Target: HIT domain-containing protein, from a eukaryote.

Target sequence: MSGGAVQQSPPGEEVAAQAASLFKDSGSPTIFDKIIAKVIPSKIVYEDDKVLAFRDLNPQAPTHILIIPKHRDGLTQLSKAEERHKEILGELLYASTVVAKKEKLDDGYRIVINDGPQGCQSVYHLHIHLVGGRQMKWPPG

Starting binder, an 81-residue minibinder: NSSASKMSKKQRKRLIRALRDYIIEYMEYLKEQAAKADEDDKDFYNEVYDVIKKYLAKLADADDDEQISILYEILVLMISQ

Co-folded model of the target and the binder:
């Protein structure tokens, strides 16, 4: 194994972030809206009336799950959060712990929220990455 | 509005090529995953592959801005964000 979690950012992530800048703050439906609507395939691992969690299609770890609000409510990115969003942010974090338990990540995991271009955000619909099932490295990035 | 102020025509075509190249690599990944997967996962990977293929077919009649939008939707589906 060539250094474990040393994953050079795939060119696709940087390219995705560049393309995403063209659609930033548009408010237009995202691919996540199509996943919520069940129009495109996904492997859902948790769902309630406010939150959806599904497996990333290009996983960077044995467990790699995205956790999203079903209603975006202007949360294109974390930095857009306002006081009214405290409840959904708490719901998302809590859902992450529920999913981690279901995935048997008792030995630990990492959650990541990318914000903006330097954070490599590629979908402007708030989402948490839950990553685990291997040794996570420090520092991140 | 943002595309008019941000990117030249040459930059757009470079972006389109980069997106297409990455998506082609991902489609090969899907074929590899399908080949070694259990029956249920095999069907899932094939379904994702077919969705991507359907999106790619839309490129034939698209201008550069529309191509970027189509390719971005594919890319977002397939990579960690």
């Amino acid at each position: 194994m060539s250094g474990g979690a040393v994953q050079q950012s795939p060119p696709g992530e940087e390219v995705a972030a560049q393309a995403a800048s063209l659609f930033k703050d548009s408010g237009s439906p995202t691919i996540f809206d199509k996943i919520i609507a069940k129009v495109i395939p996904s492997k859902i691992v948790y769902e309630d009336d406010k939150v959806l969690a599904f497996r990333d299609l290009n996983p960077q770890a044995p467990t790699h799950i995205l956790i999203i609000p079903k209603h975006r409510d202007g949360l294109t990115q974390l930095s857009k959060a306002e006081e009214r969003h405290k409840e959904i942010l708490g719901e998302l974090l809590y859902a992450s712990t529920v999913v981690a338990k279901k995935e048997k990540l008792d030995d630990g995991y990492r959650i990541v929220i990318n914000d903006g271009p330097q954070g490599c955000q590629s979908v402007y619909h708030l989402h948490i990455h839950l990553v685990g099932g291997r040794q996570m490295k420090w520092p991140p990035g | 509005n943002s595309s008019a102020s941000k990117m030249s025509k040459k930059q757009r075509k470079r972006l389109i090529r980069a997106l297409r190249d990455y998506i082609i690599e991902y489609m090969e990944y899907l074929k590899e995953q399908a080949a070694k997967a259990d029956e249920d996962d095999k069907d899932f990977y094939n379904e994702v592959y077919d969705v991507i293929k359907k999106y790619l077919a839309k490129l034939a009649d698209a201008d550069d801005d529309e191509q970027i939008s189509i390719l971005y939707e594919i890319l977002v589906l397939m990579i960690s964000q």

Nothing here was tested for binding in the laboratory; the structures and the effects of each mutation are computed predictions.

Round 1: Glu47, Leu75 and Leu77

The first round combined three mutations in the binder: tyrosine in place of Glu47, methionine in place of Leu75 and isoleucine in place of Leu77. Glu47, on helix 2, lay against the target's Pro41. The two leucines, on helix 3, were buried against the target, Leu75 on Val15 and Ala16, and Leu77 on Ile31 and Leu57. The triple mutant ranked lower than the starting design, which remained the working design. The model could not place the new side chains reliably, so their contacts cannot be read, and nothing separates the effects of the three mutations.

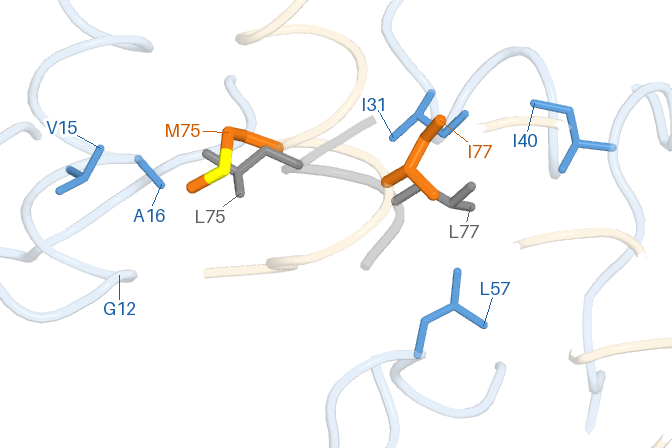
Binder mutations Leu77 to isoleucine and Leu75 to methionine, with the old side chains in gray, the new ones in orange and target residues Gly12, Val15, Ala16, Ile31, Ile40 and Leu57 in blue. In every panel, a dashed line is a polar contact in that particular model; only those that persist from model to model count as bonds in the text.

Round 2: Tyr26 and Tyr72

Two binder tyrosines were changed, with glutamine in place of Tyr26 and glutamate in place of Tyr72. Tyr26, on helix 1, packed on the target's Leu57 and Asn58, and its side chain hydrogen-bonded to the backbone of Leu57. Tyr72, on helix 3, packed on Ala19, Ala20 and Phe23 and hydrogen-bonded to the backbone of Ser122. The pair was predicted to be neutral, and the working design was unchanged. Gln26 only grazed Asn58, while Glu72 kept the two alanines but lost Phe23 and the bond to Ser122. New contacts from the binder's Leu30 to Leu57 and Val76 to Ser122 may have offset part of the loss.

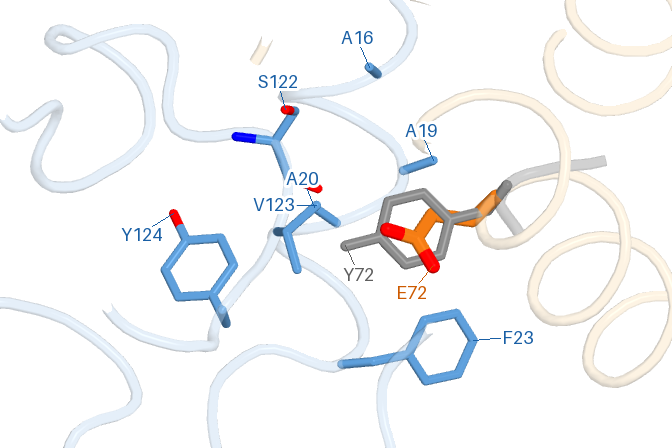
Binder mutation Tyr72 to glutamate, near target residues Ala16, Ala19, Ala20, Phe23, Ser122, Val123 and Tyr124.

Round 3: Ile79 and Gln81

At the binder's C-terminal end, phenylalanine was put in place of Ile79 and asparagine in place of Gln81. Ile79 packed on the target's Gly12. Gln81 packed on Ser122, and its backbone hydrogen-bonded to Asn114, His127 and His129. The double mutant was predicted to bind more tightly, and both mutations were carried into the working design. Phe79 now packed on Asn58, with a backbone hydrogen bond to Ser122. The backbone of Asn81 bonded to Ser122 and His127. The larger aromatic surface at 79 may have helped, but the two mutations were not separated.

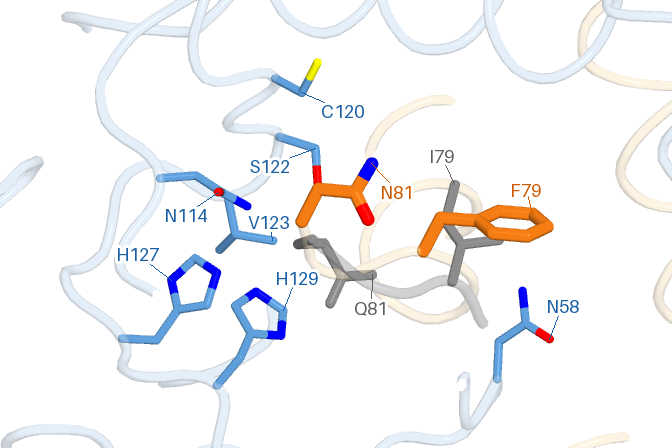
Binder mutations Gln81 to asparagine and Ile79 to phenylalanine, near target residues Asn58, Asn114, Cys120, Ser122, Val123, His127 and His129.

Round 4: Phe44 and Val76

This round placed arginine in place of Phe44 and leucine in place of Val76. Phe44, on helix 2, covered the target's Pro41, Ser42, Lys43 and Leu57. Val76, on helix 3, packed on Ile31, Ser122 and Val123. The mutations were expected to reduce affinity, and the working design stood. No dependable position was predicted for either new side chain. One plausible contribution is that arginine brought a positive charge to a site containing Lys43, though the change at Val76 could also have mattered.

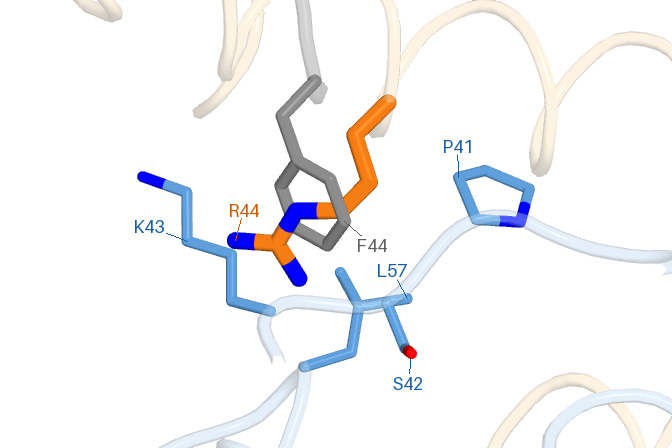
Binder mutation Phe44 to arginine, near target residues Pro41, Ser42, Lys43 and Leu57.

Round 5: Phe44 and Glu73

Phe44 was changed again, this time with methionine in its place, alongside arginine in place of Glu73. Phe44 still packed on Pro41, Ser42, Lys43 and Leu57, and Glu73, on helix 3, formed a salt bridge with the target's Lys34. This pair ranked far lower than the working design, which was kept. The modelled interface was again too uncertain to show new contacts. Arginine at 73 would face Lys34 with like charge, a likely source of repulsion, but the share due to methionine at 44 is unknown.

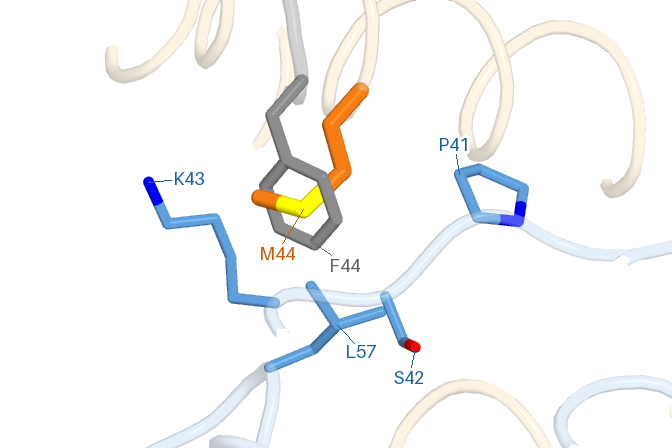
Binder mutation Phe44 to methionine, near target residues Pro41, Ser42, Lys43 and Leu57.

Round 6: Ala18 and Ile68

Glycine was introduced in place of Ala18 and leucine in place of Ile68. Ala18, on helix 1, made only a faint contact with the target's Val15, and Ile68, on helix 3, packed on Phe23. Predicted binding was essentially unchanged, and neither mutation was kept. Gly18 had no lasting contact, while Leu68 lightly touched Leu22 and Phe23. Both changes were small and kept the residues nonpolar, which may be why so little shifted.

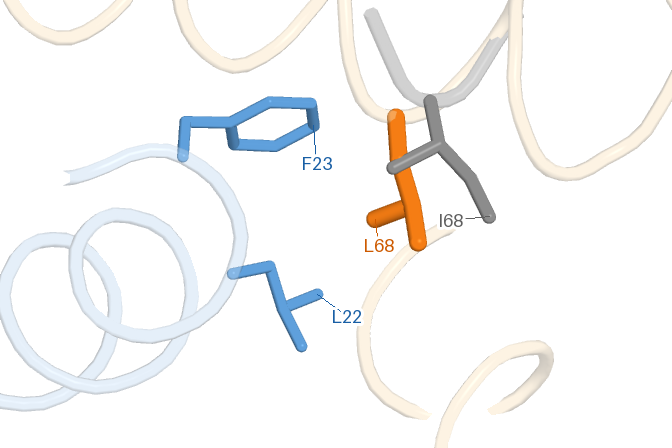
Binder mutation Ile68 to leucine, near target residues Leu22 and Phe23.

Round 7: Glu47 and Asn81

Tyrosine in place of Glu47 returned, now paired with valine in place of Asn81. Glu47 lay on the target's Pro41, and Asn81 held Ser122 and His127 through backbone hydrogen bonds. The pair was predicted to weaken binding, so the working design kept Glu47 and Asn81. Neither new residue settled into a trustworthy position. The contacts therefore do not explain the result, and the two effects remain entangled.

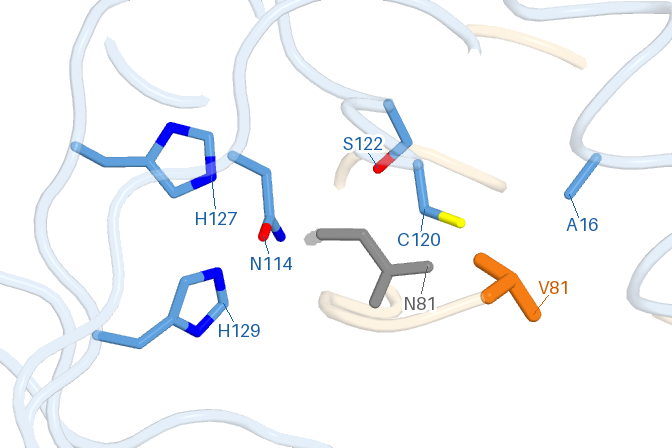
Binder mutation Asn81 to valine, laid onto the earlier design's pose, near target residues Ala16, Asn114, Cys120, Ser122, His127 and His129.

Round 8: Asp41

A single mutation was tried, lysine in place of Asp41. This helix 2 residue formed a salt bridge with the target's Lys43. Alone, the mutation was predicted to be deleterious, and Asp41 stayed. The position of Lys41 could not be predicted with confidence, but the chemistry offers a likely reason: an attraction between opposite charges was replaced by two positive charges facing each other.

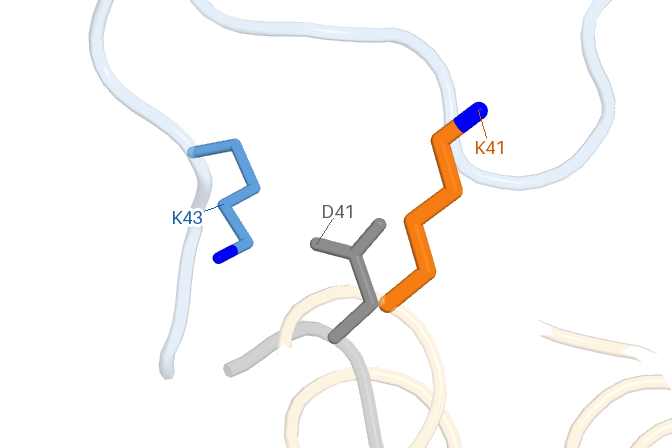
Binder mutation Asp41 to lysine, near target residue Lys43.

Round 9: Ser3, Ala4 and Phe44

Three mutations were combined: aspartate in place of Ser3, phenylalanine in place of Ala4 and tryptophan in place of Phe44. Ser3 and Ala4, near the binder's N-terminus, had no steady contact with the target, whereas Phe44 packed on Pro41, Ser42, Lys43 and Leu57. The set ranked about level with the working design and was not adopted. Phe4 gained Leu22 and Phe23, Asp3 brushed Leu22, and Trp44 packed on Pro41, Lys43, Arg55 and Leu57. Elsewhere, Tyr26 lost its hydrogen bond to the backbone of Leu57. Tryptophan, like phenylalanine, is a large aromatic, which may explain why it was tolerated at 44.

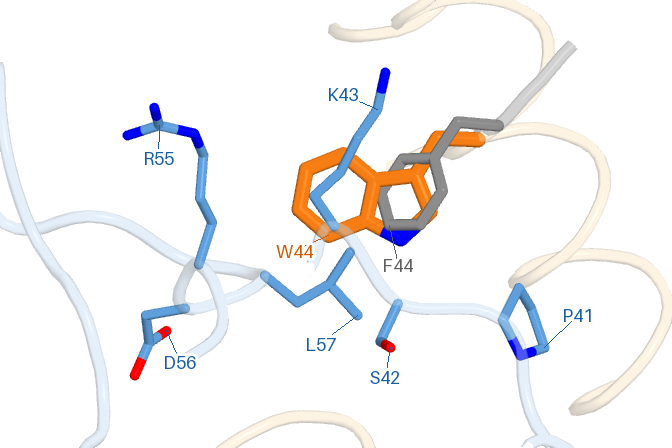
Binder mutation Phe44 to tryptophan, near target residues Pro41, Ser42, Lys43, Arg55, Asp56 and Leu57.

Round 10: Ala4

Histidine was tested alone in place of Ala4, which had no steady contact with the target. The mutation was predicted to be neutral, and alanine stayed in the working design. His4 did pack on the target's Leu22. This added contact probably contributed too little at the edge of the interface to alter the ranking.

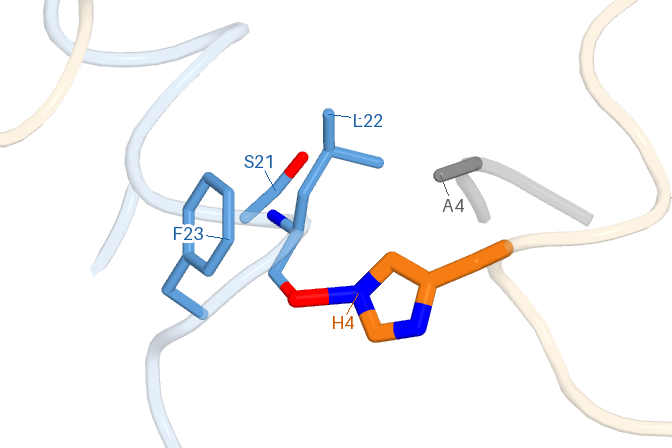
Binder mutation Ala4 to histidine, near target residues Ser21, Leu22 and Phe23.

Round 11: Leu15 and Val76

Here phenylalanine took the place of Leu15 and alanine the place of Val76. Leu15, on helix 1, packed on the target's Gln18, and Val76 packed on Ile31, Ser122 and Val123. The pair was expected to enhance affinity and became part of the working design. Phe15 made only light contact with Val15, and Ala76 kept Ile31 alone. Around them, the side chain of Tyr26 now hydrogen-bonded to Asn58, as did the backbone of Met78. The smaller residue at 76 may have let the interface settle differently, but the direct contacts do not account for the gain.

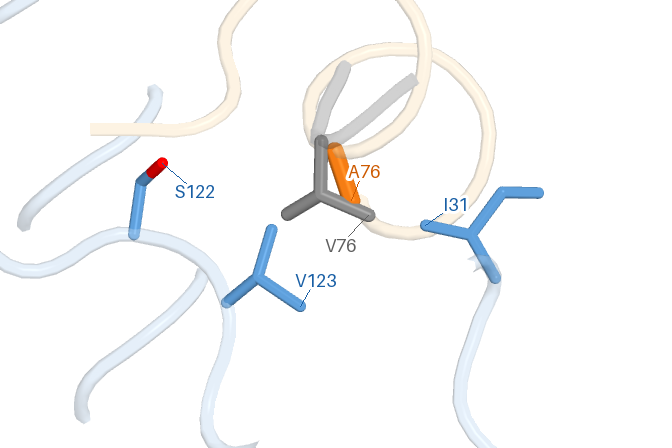
Binder mutation Val76 to alanine, near target residues Ile31, Ser122 and Val123.

Round 12: Tyr26 and Val48

Glutamine in place of Tyr26 was tried again, together with isoleucine in place of Val48. Tyr26 packed on the target's Leu57 and Asn58 and hydrogen-bonded to Asn58, while Val48, on helix 2, packed on Leu57. The double mutant ranked higher, and both mutations were retained. Gln26 had no steady contact, but Ile48 reached Pro41 as well as Leu57, and the binder's Tyr45 also packed on Leu57. Isoleucine's larger nonpolar side chain is a plausible source of the improvement, although the pair was not split.

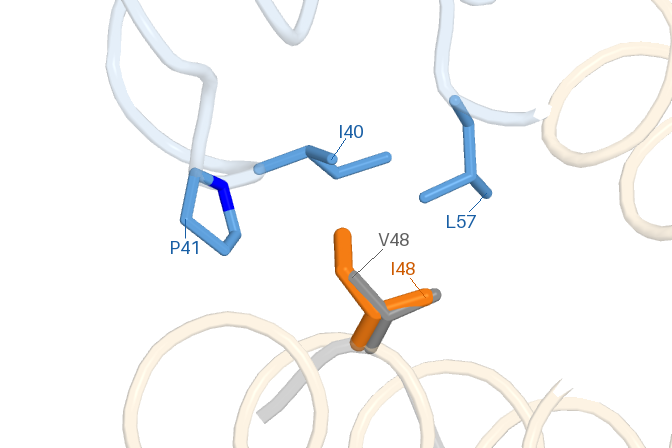
Binder mutation Val48 to isoleucine, near target residues Ile40, Pro41 and Leu57.

Round 13: Tyr72 and Asn81

Methionine was placed at two positions, in place of Tyr72 and in place of Asn81. Tyr72 packed on the target's Ala19, Ala20 and Phe23 and hydrogen-bonded to the backbone of Ser122. Asn81 packed on Ser122 and made backbone hydrogen bonds to Ser122 and His127. The pair was predicted to bind more weakly, and the working design was left as it was. Met81 kept those backbone bonds and also packed on Glu13 and Cys120, but Met72 lost Phe23 and the bond to Ser122. Methionine's inability to replace tyrosine's polar contact may have counted, though Glu72 lost the same bond in round 2 without a clear penalty.

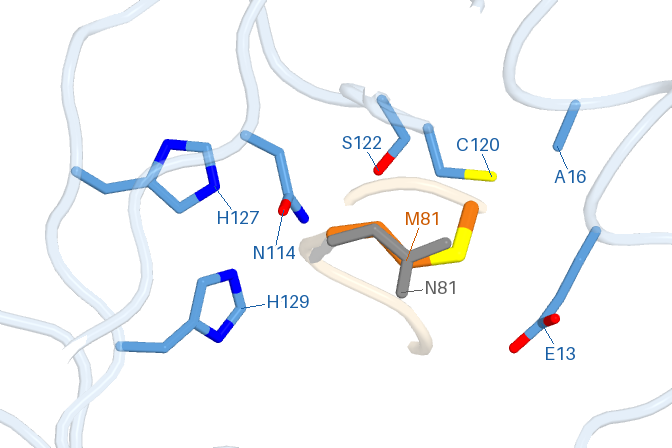
Binder mutation Asn81 to methionine, near target residues Glu13, Ala16, Asn114, Cys120, Ser122, His127 and His129.

Round 14: Leu19, Leu30 and Ser80

The next set put serine in place of Leu19, isoleucine in place of Leu30 and proline in place of Ser80. On helix 1, Leu19 packed on the target's Val15 and Leu30 on Leu57. Ser80, near the C-terminus, packed on Phe32 and made a backbone hydrogen bond to His129. Together the mutations were predicted to strengthen binding, and all three entered the working design. Ser19 barely met Val15 and Ile30 had no steady contact, but Pro80 packed on Phe32, Asp56 and Leu66. Proline's nonpolar surface may have contributed, with the caveat that three mutations arrived together.

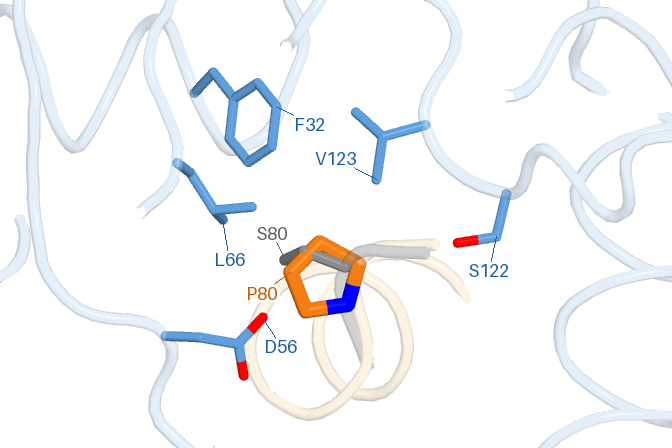
Binder mutation Ser80 to proline, near target residues Phe32, Asp56, Leu66, Ser122 and Val123.

Round 15: Ser3 and Ala76

Lysine was put in place of Ser3 and methionine in place of Ala76. Ser3 had no steady contact, and Ala76 packed on the target's Ile31. The change made no clear difference to predicted binding, so the working design carried on with Ser3 and Ala76. Lys3 remained without a steady contact. Met76 packed on Ser122 and Val123 but no longer on Ile31, and Pro80 lost Asp56. The larger side chain seems to have exchanged contacts rather than added to them.

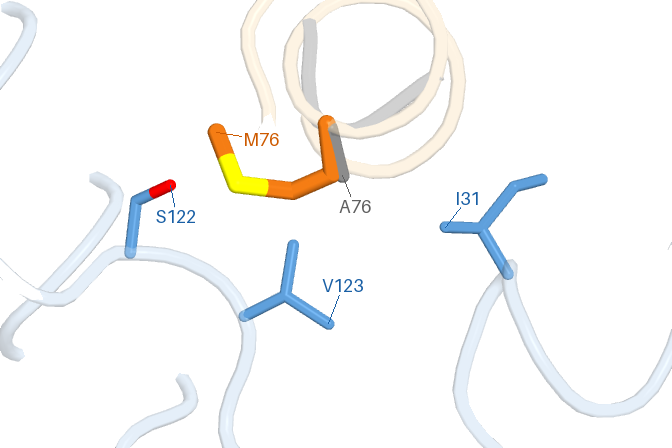
Binder mutation Ala76 to methionine, near target residues Ile31, Ser122 and Val123.

Round 16: Tyr22

Alanine was tested alone in place of Tyr22, a helix 1 residue that packed on the target's Gly12. The mutation was predicted to be beneficial and was taken into the working design. Ala22 scarcely contacted Gly12, but Phe79 now packed on Gly12 and Glu13, and the side chain of Asn81 hydrogen-bonded to the backbone of Glu13. Removing the bulky tyrosine may have made room for these neighbors.

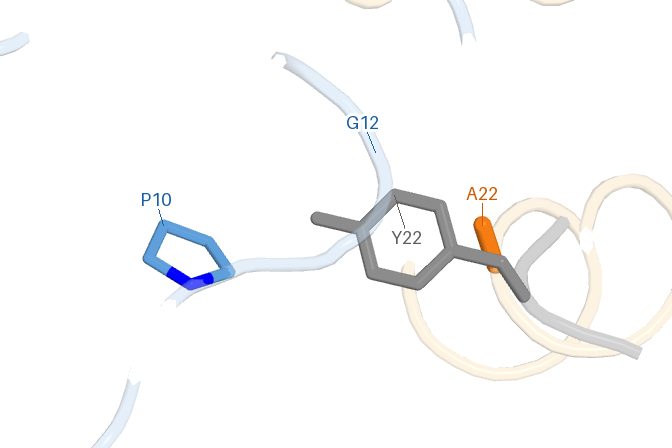
Binder mutation Tyr22 to alanine, near target residues Pro10 and Gly12.

The final design

The round 16 design was the best overall, and it ranked far higher than the starting design.

Final binder sequence: NSSASKMSKKQRKRFIRASRDAIIEQMEYIKEQAAKADEDDKDFYNEIYDVIKKYLAKLADADDDEQISILYEILALMFPN

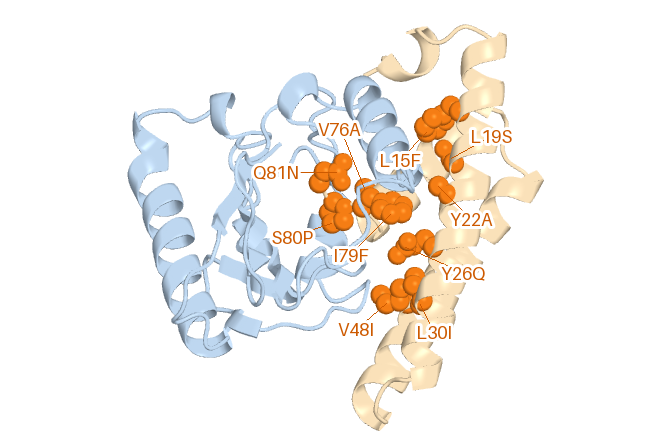
The whole final complex, with the target in pale blue, the binder in pale orange and the side chains that differ from the starting design as orange spheres.

What this target wants from a binder

The predictions favored a large aromatic at binder position 44, against the target's Pro41, Ser42, Lys43 and Leu57. Phenylalanine was kept and tryptophan was tolerated, while arginine and methionine appeared only in lower-ranked pairs. Isoleucine at 48 suited the neighboring Pro41 and Leu57.

The target's lysines called for acidic partners. Asp41 opposite Lys43 has the clearest support, because its replacement was tested alone. Glu73 opposite Lys34 follows the same logic, though its reversal was tested only alongside another mutation. Positive charges at these positions are best avoided.

On helix 3, Leu75 and Leu77 supplied nonpolar contact with Val15, Ala16, Ile31, Ile40 and Leu57. Position 76 accepted alanine, with no predicted gain from methionine. Tyr72 was retained, but the evidence for needing it is mixed.

At the C-terminal end, phenylalanine at 79, proline at 80 and asparagine at 81 formed the favored combination, meeting Gly12, Glu13, Phe32, Asp56, Leu66, Cys120, Ser122, His127 and His129. Valine and methionine at 81 occurred only in lower-ranked pairs.

Bulk was not useful everywhere. Alanine at 22 was favored on its own, and glutamine at 26 was accepted despite losing its contacts. Extra contacts from position 4 brought no predicted benefit, so a new contact is not, by itself, a reason to expect tighter binding.